# Substitutions in a minibinder against a Roizmanbacteria methyltransferase-domain protein

The target is the methylated-DNA-[protein]-cysteine S-methyltransferase DNA binding domain-containing protein of Candidatus Roizmanbacteria.

Target sequence: MKNEKEVEKQLLKLLEHIPKGKVTTYKILAEELNINNARFVGKMLHKNERPDMFPCHRVVRSDGSIAEGYAFGGRAAQIVLLKKEGVPFKASRVDISKALCILKHY

Starting binder sequence: QSEEEQEEFNANFGVIAIEFFRVVNAPPGKPKKIFKLKRKVFKILQKYDKETREEFVKRFLELGKKYPKMLKLLKEIIEEYEKENQ

Predicted structure:
């Protein structure tokens, strides 16, 4: 089966391509990694040791909601970081229709 | 601490943690980034009571154990804060 460390490296490479002001979702990352478990993506994001290089705060749920467990200060920190970057919100959720980054080919 | 205070604490911790990573991993010769980080940290710490400041610093020291450059910079900032707020 897939080596967890190799999948983690691939995840970090995907994160590098999410620009400031944009987001992706756990579901999209799971699909790009060919894994069947978006929760596992969340687990791997929690291990991120370089959030300055690999912007894990730019990962949200498919409905634009913010998960509780962002490693560097939880939902409250993640919301503030996204708003500072200009990510559009619709009430308490990221406006996915405007903010979604397309992760194709790299 | 109230739920709202804990959320604000967590938000402040997260924002500052990311700024620390950006500063310590930036190319050399960026003293303005260090100064701006220091001012952000001071502004946050001045709003906290003593117990909350100690907890904030404690969490950052724990984070910094993995990251020697962050720990060094953190200690320098805390020392300067304590001198200016004696």
């Amino acid at each position: 089966m897939k080596n967890e460390k190799e999948v983690e490296k691939q995840l970090l490479k995907l994160l590098e391509h999410i620009p400031k002001g944009k987001v992706t979702t756990y579901k999209i990352l799971a699909e790009e990694l060919n894994i069947n478990n978006a929760r596992f993506v969340g687990k791997m994001l929690h291990k991120n040791e370089r959030p300055d290089m690999f912007p894990c705060h730019r990962v949200v749920r498919s409905d634009g909601s913010i998960a509780e467990g962002y490693a560097f200060g939880g939902r409250a920190a993640q919301i503030v970081l996204l708003k500072k970057e200009g990510v559009p919100f619709k009430a308490s959720r990221v406006d996915i229709s405007k903010a979604l980054c397309i992760l194709k080919h790299y | 601490q109230s739920e709202e205070e804990q959320e604000e604490f967590n938000a402040n911790f997260g924002v500052i943690a990311i700024e620390f990573f950006r500063v310590v991993n930036a190319p050399p010769g960026k003293p303005k980034k260090i100064f701006k980080l220091k001012r952000k940290v001071f502004k946050i710490l001045q709003k906290y009571d003593k117990e909350t400041r100690e907890e904030f610093v404690k969490r950052f020291l724990e984070l910094g154990k993995k990251y020697p450059k962050m720990l060094k910079l953190l200690k320098e900032i805390i020392e300067e804060y304590e001198k200016e707020n004696q």

All structures and outcomes here are computed rather than measured, and real binding may differ.

## A11T and E19D

The first design makes two substitutions in binder helix 1: A11 rests against target A76 and V80, while E19 has no stable target contact. The pair is predicted to underperform the reference, meaning the best design so far, here the starting binder. No reliable pose emerges. Branched threonine may crowd the target helix, but this design cannot separate the two substitutions.

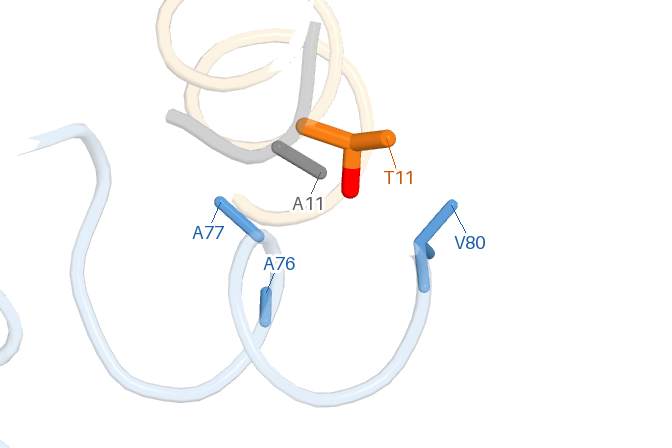
A11T beside target A76, A77 and V80, with the old side chain gray, the new one orange and target residues blue. The close-ups each come from a single predicted structure, whose polar contacts are dashed; the text goes by what most predictions agree on, which may be fewer bonds.

## F13M

Binder F13, in helix 1, lies against target F72. Methionine here leaves the predicted hold on the target looser than the reference's. The binder can no longer be placed confidently, so the cause is unclear.

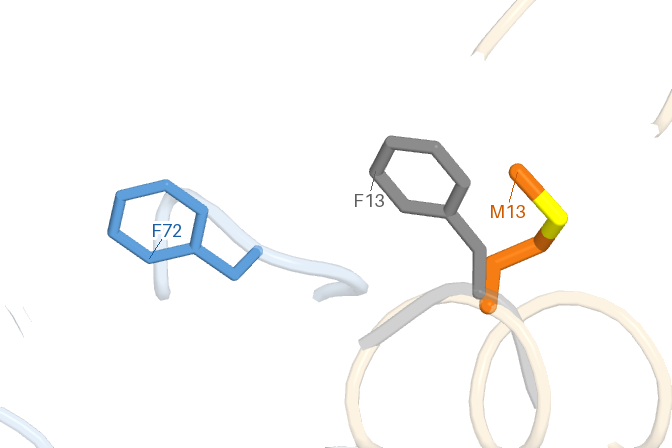
F13M beside target F72.

## A11Y

Tyrosine replaces the binder alanine facing target A76 and V80. The substitution is predicted to impair binding, and the pose becomes uncertain. A phenol ring probably needs more room than the methyl group's site offers.

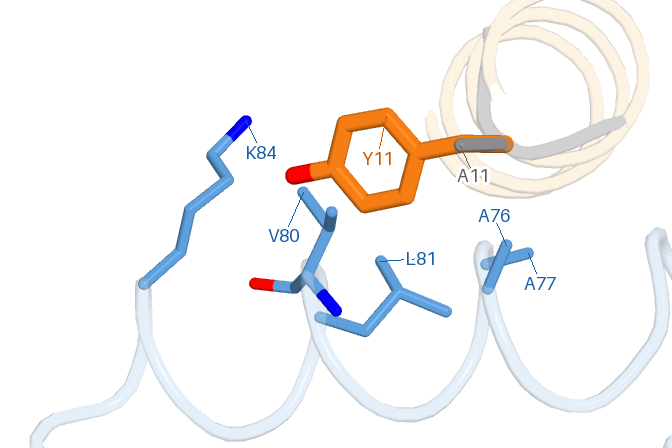
A11Y laid onto the earlier design's pose, with target A76, A77, V80, L81 and K84.

## A11M

The same binder alanine, against target A76 and V80, becomes flexible, nonpolar methionine. The modelled complex is weaker than the reference's and has no dependable pose. Even a pliable side chain seems too large here.

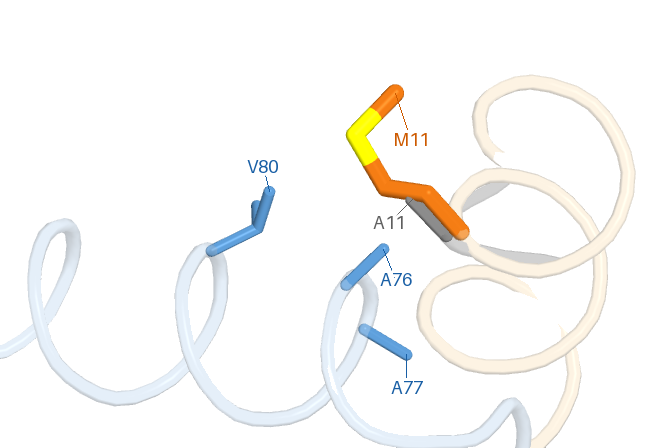
A11M beside target A76, A77 and V80.

## N10E

Binder N10, in helix 1, only grazes target G73 and A77. Predicted binding worsens with glutamate, and no trustworthy pose remains. A charge may be costly beside these small, uncharged residues, though such faint contacts explain little.

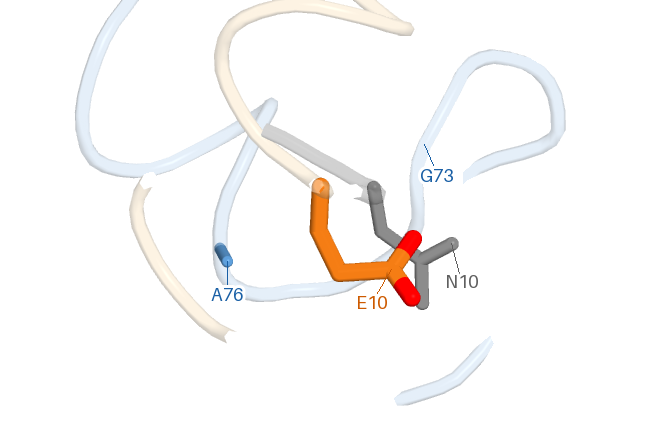
N10E beside target G73 and A76.

## F13N

Small, polar asparagine replaces the binder ring that meets target F72. Predicted binding stays about level, and the reference stands. N13 makes no lasting target contact, but binder I18 now reaches F72, which may compensate. An aromatic ring is apparently not essential at position 13.

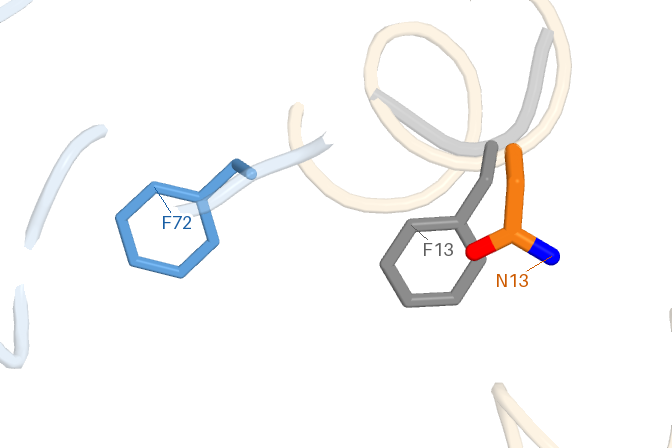
F13N beside target F72.

## Y67H

Binder Y67 sits in a loop and leans on target E49. With histidine, the binder is predicted to outperform the reference, and Y67H is carried forward. H67 keeps the E49 contact, while binder V15 gains one with target K84. The smaller, potentially protonated ring may suit the acidic neighbor or let the binder settle differently.

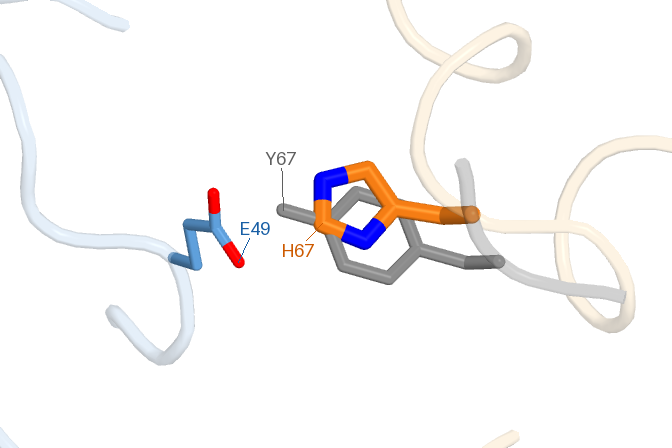
Y67H beside target E49.

## K58R

Binder K58, in helix 3, does not consistently reach the target. Arginine leaves the predicted hold much as it was and is not retained. It also stays out of contact, so preserving the charge here plausibly changes little.

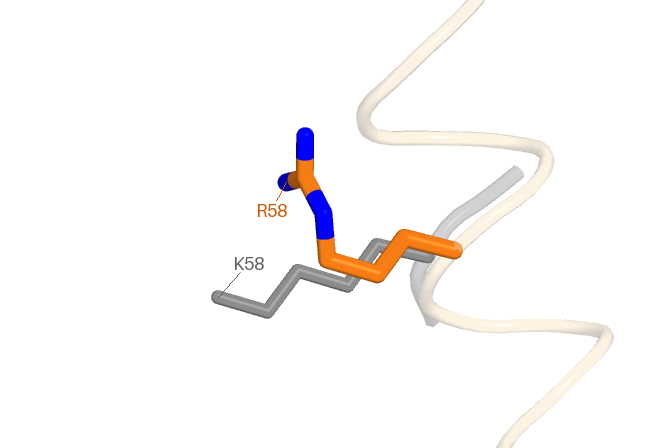
K58R, with no target residue close enough to draw.

## F21G

Binder F21, in helix 1, packs against target P51, D52 and F72. Glycine is predicted to impair binding severely. The pose is no longer reliable, probably because the substitution both removes a broad packing surface and makes the helix more flexible.

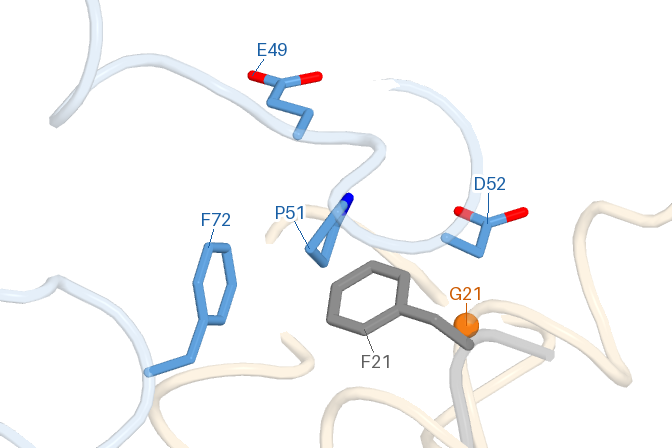
F21G beside target E49, P51, D52 and F72.

## I18W

In the reference, binder I18 of helix 1 nestles among target P51, F72 and L81. With tryptophan, the modelled complex is much weaker. No confident placement is found, suggesting that the indole overfills this hydrophobic site.

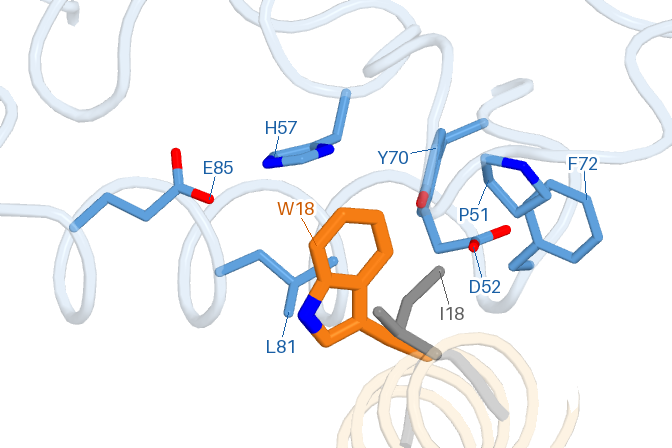
I18W among target P51, D52, H57, Y70, F72, L81 and E85.

## L63A

Binder L63 extends from helix 3 onto target F72. Predicted binding worsens sharply with alanine. A63 merely brushes target A71, and binder N25 loses its hydrogen bond to target D52. Leucine's reach probably both covers F72 and steadies the wider interface.

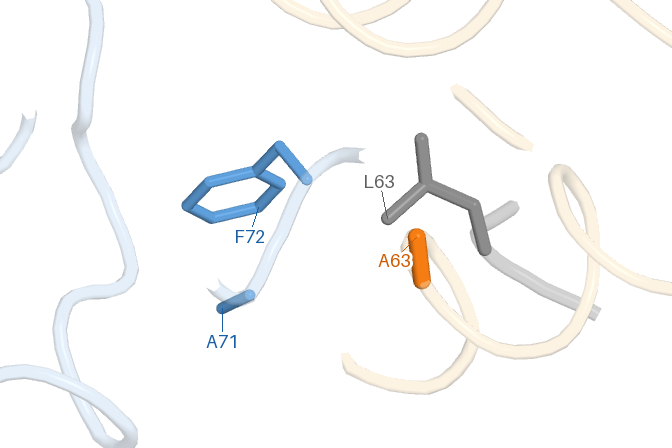
L63A beside target A71 and F72.

## I18L

Binder I18, touching target P51, F72 and L81, becomes its isomer leucine. Predicted binding rises, and this design becomes the reference. L18 keeps P51 and L81 but gives up F72, so added contact does not explain the gain. Leucine, branching farther from the backbone, may fit better and favor the helix without tryptophan's bulk.

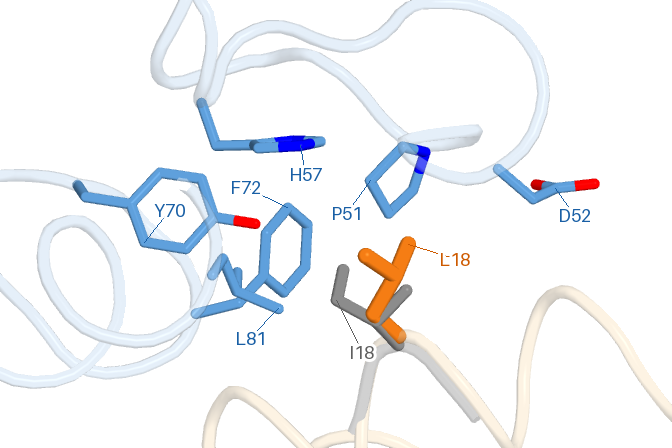
I18L among target P51, D52, H57, Y70, F72 and L81.

## R59Q

Binder R59, in helix 3, has only glancing contact with target G73. With glutamine, the binder is predicted to perform like the reference, which stays unchanged. Q59 has no stable target contact, suggesting that neither the charge nor that touch contributes much.

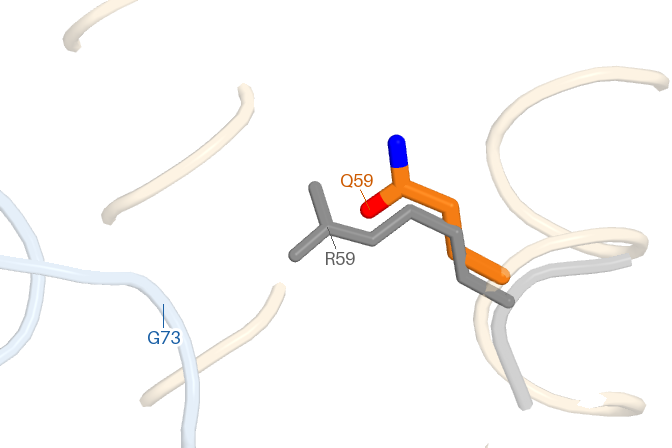
R59Q beside target G73.

## A11L and R22Q

In binder helix 1, A11 meets target A76 and V80, while R22 lies against target D52, forms a salt bridge with target E85 and sits near the like-charged target R58. Together the substitutions leave the predicted hold far looser, with no credible pose. Leucine may crowd position 11, and neutral glutamine cannot form a salt bridge, but their shares of the loss are unknown.

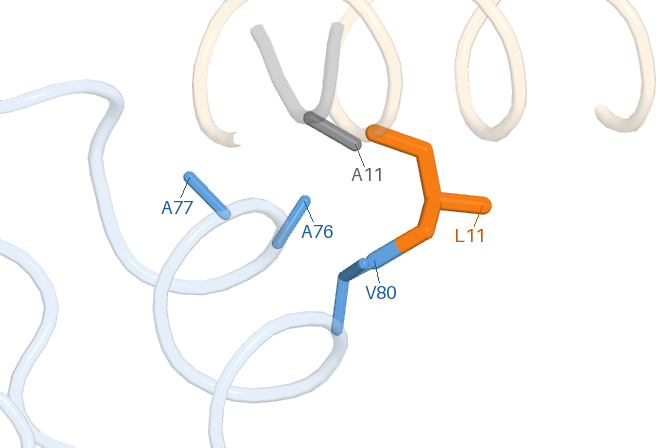
A11L beside target A76, A77 and V80.

## L74V and I78V

Binder L74 and I78 lie in helix 4, and neither steadily touches the target. Shortening both to valine is predicted to improve binding, and both substitutions are carried forward. The valines remain out of contact, but binder L18 now also meets target D52. Repacking within the binder may adjust helix 1, although neither substitution can be credited alone.

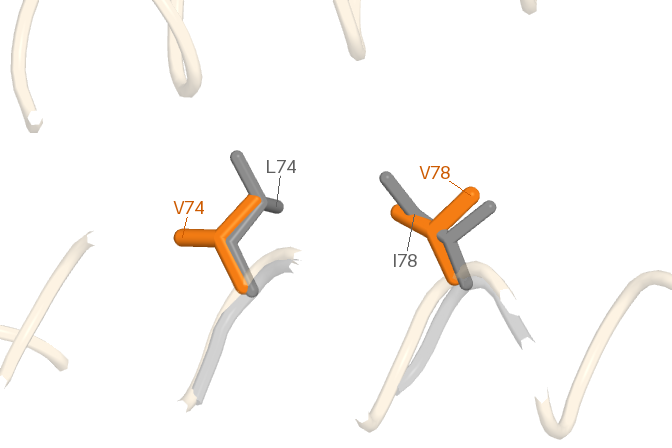
L74V and I78V, with no target residue close enough to draw.

## E19D

Binder E19, which lacks a stable target contact, now changes on its own. The modelled complex is essentially no different, and the reference is kept. D19 likewise stays clear of the target. This points toward A11T as the cause of the first design's loss, although the background has since changed.

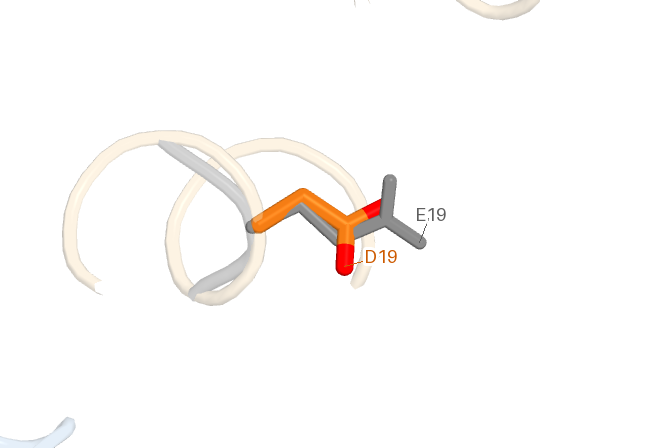
E19D, with no target residue close enough to draw.

## I34T and K69E

Neither binder I34, in helix 2, nor K69, in helix 4, makes sustained target contact. Predicted binding holds with the pair, which is not adopted. Both new residues remain off the interface, which may explain why added polarity and a reversed charge are tolerated together.

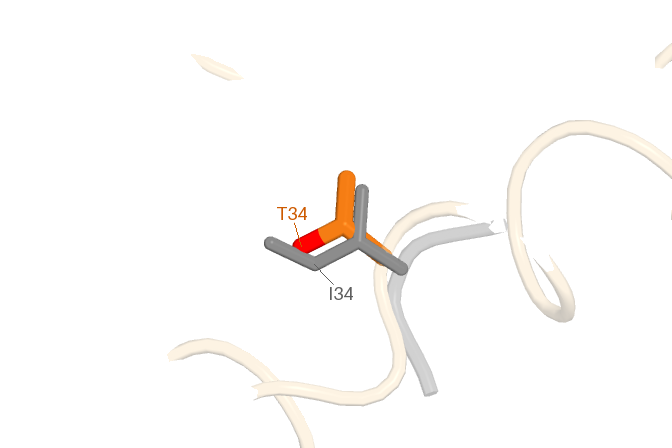
I34T, with no target residue close enough to draw.

## F13R

Binder F13, resting on target F72, becomes arginine. Predicted binding falls below the reference's. R13 only skims target F72 and G73, although binder V15 gains contact with target L81. Since methionine also costs predicted binding and asparagine does not, long, flexible side chains may fit poorly here.

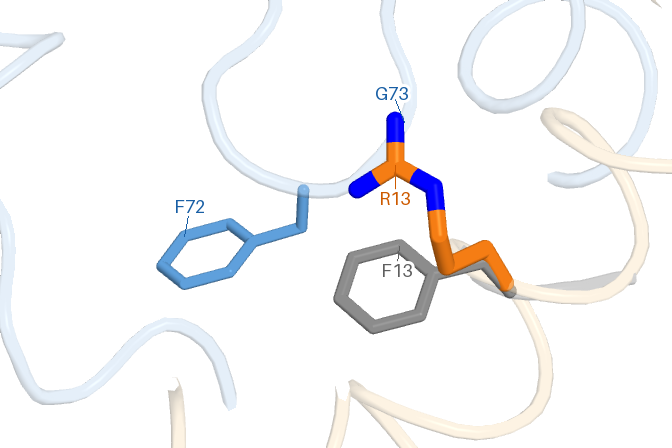
F13R beside target F72 and G73.

## The resulting binder

The best design carries Y67H, I18L, L74V and I78V. Its interface is confidently modelled, and it is predicted to bind far better than the starting binder.

Final sequence: QSEEEQEEFNANFGVIALEFFRVVNAPPGKPKKIFKLKRKVFKILQKYDKETREEFVKRFLELGKKHPKMLKLVKEIVEEYEKENQ

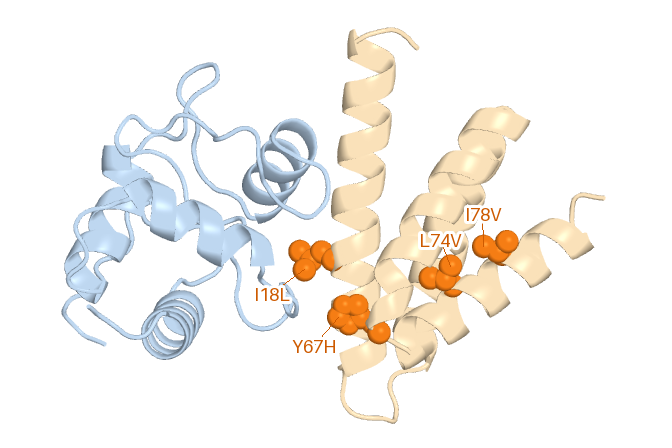
The final complex, with the target pale blue, the binder pale orange and side chains that differ from the start as orange spheres.

## What the predictions favor

The predictions favor a binder whose helix 1 lies across the target's loops around P51 and F72 and its helix from A76 to E85. Binder position 18 suits leucine, against target P51, D52 and L81. Phenylalanine at binder position 21 and leucine at 63 provide hydrophobic cover for target F72. Position 11 is best left as alanine, facing target A76 and V80, since every design with a larger residue there is predicted to fare worse. Binder position 13 accepts phenylalanine or asparagine, and position 10 prefers asparagine to glutamate.

Polar contacts complete the final model. Binder R22 and K66 form salt bridges with target E85 and E49, respectively, binder N25 hydrogen-bonds to target D52, and binder G14 makes a backbone hydrogen bond with target F72. None of these binder positions is varied alone, so their individual worth is uncertain. Histidine at binder position 67 and the valine pair at 74 and 78 are also favored, perhaps indirectly, as none is among the final model's main contacts.

The changes to avoid in the binder are added bulk at 11, tryptophan at 18, methionine or arginine at 13, and truncation of F21 or L63.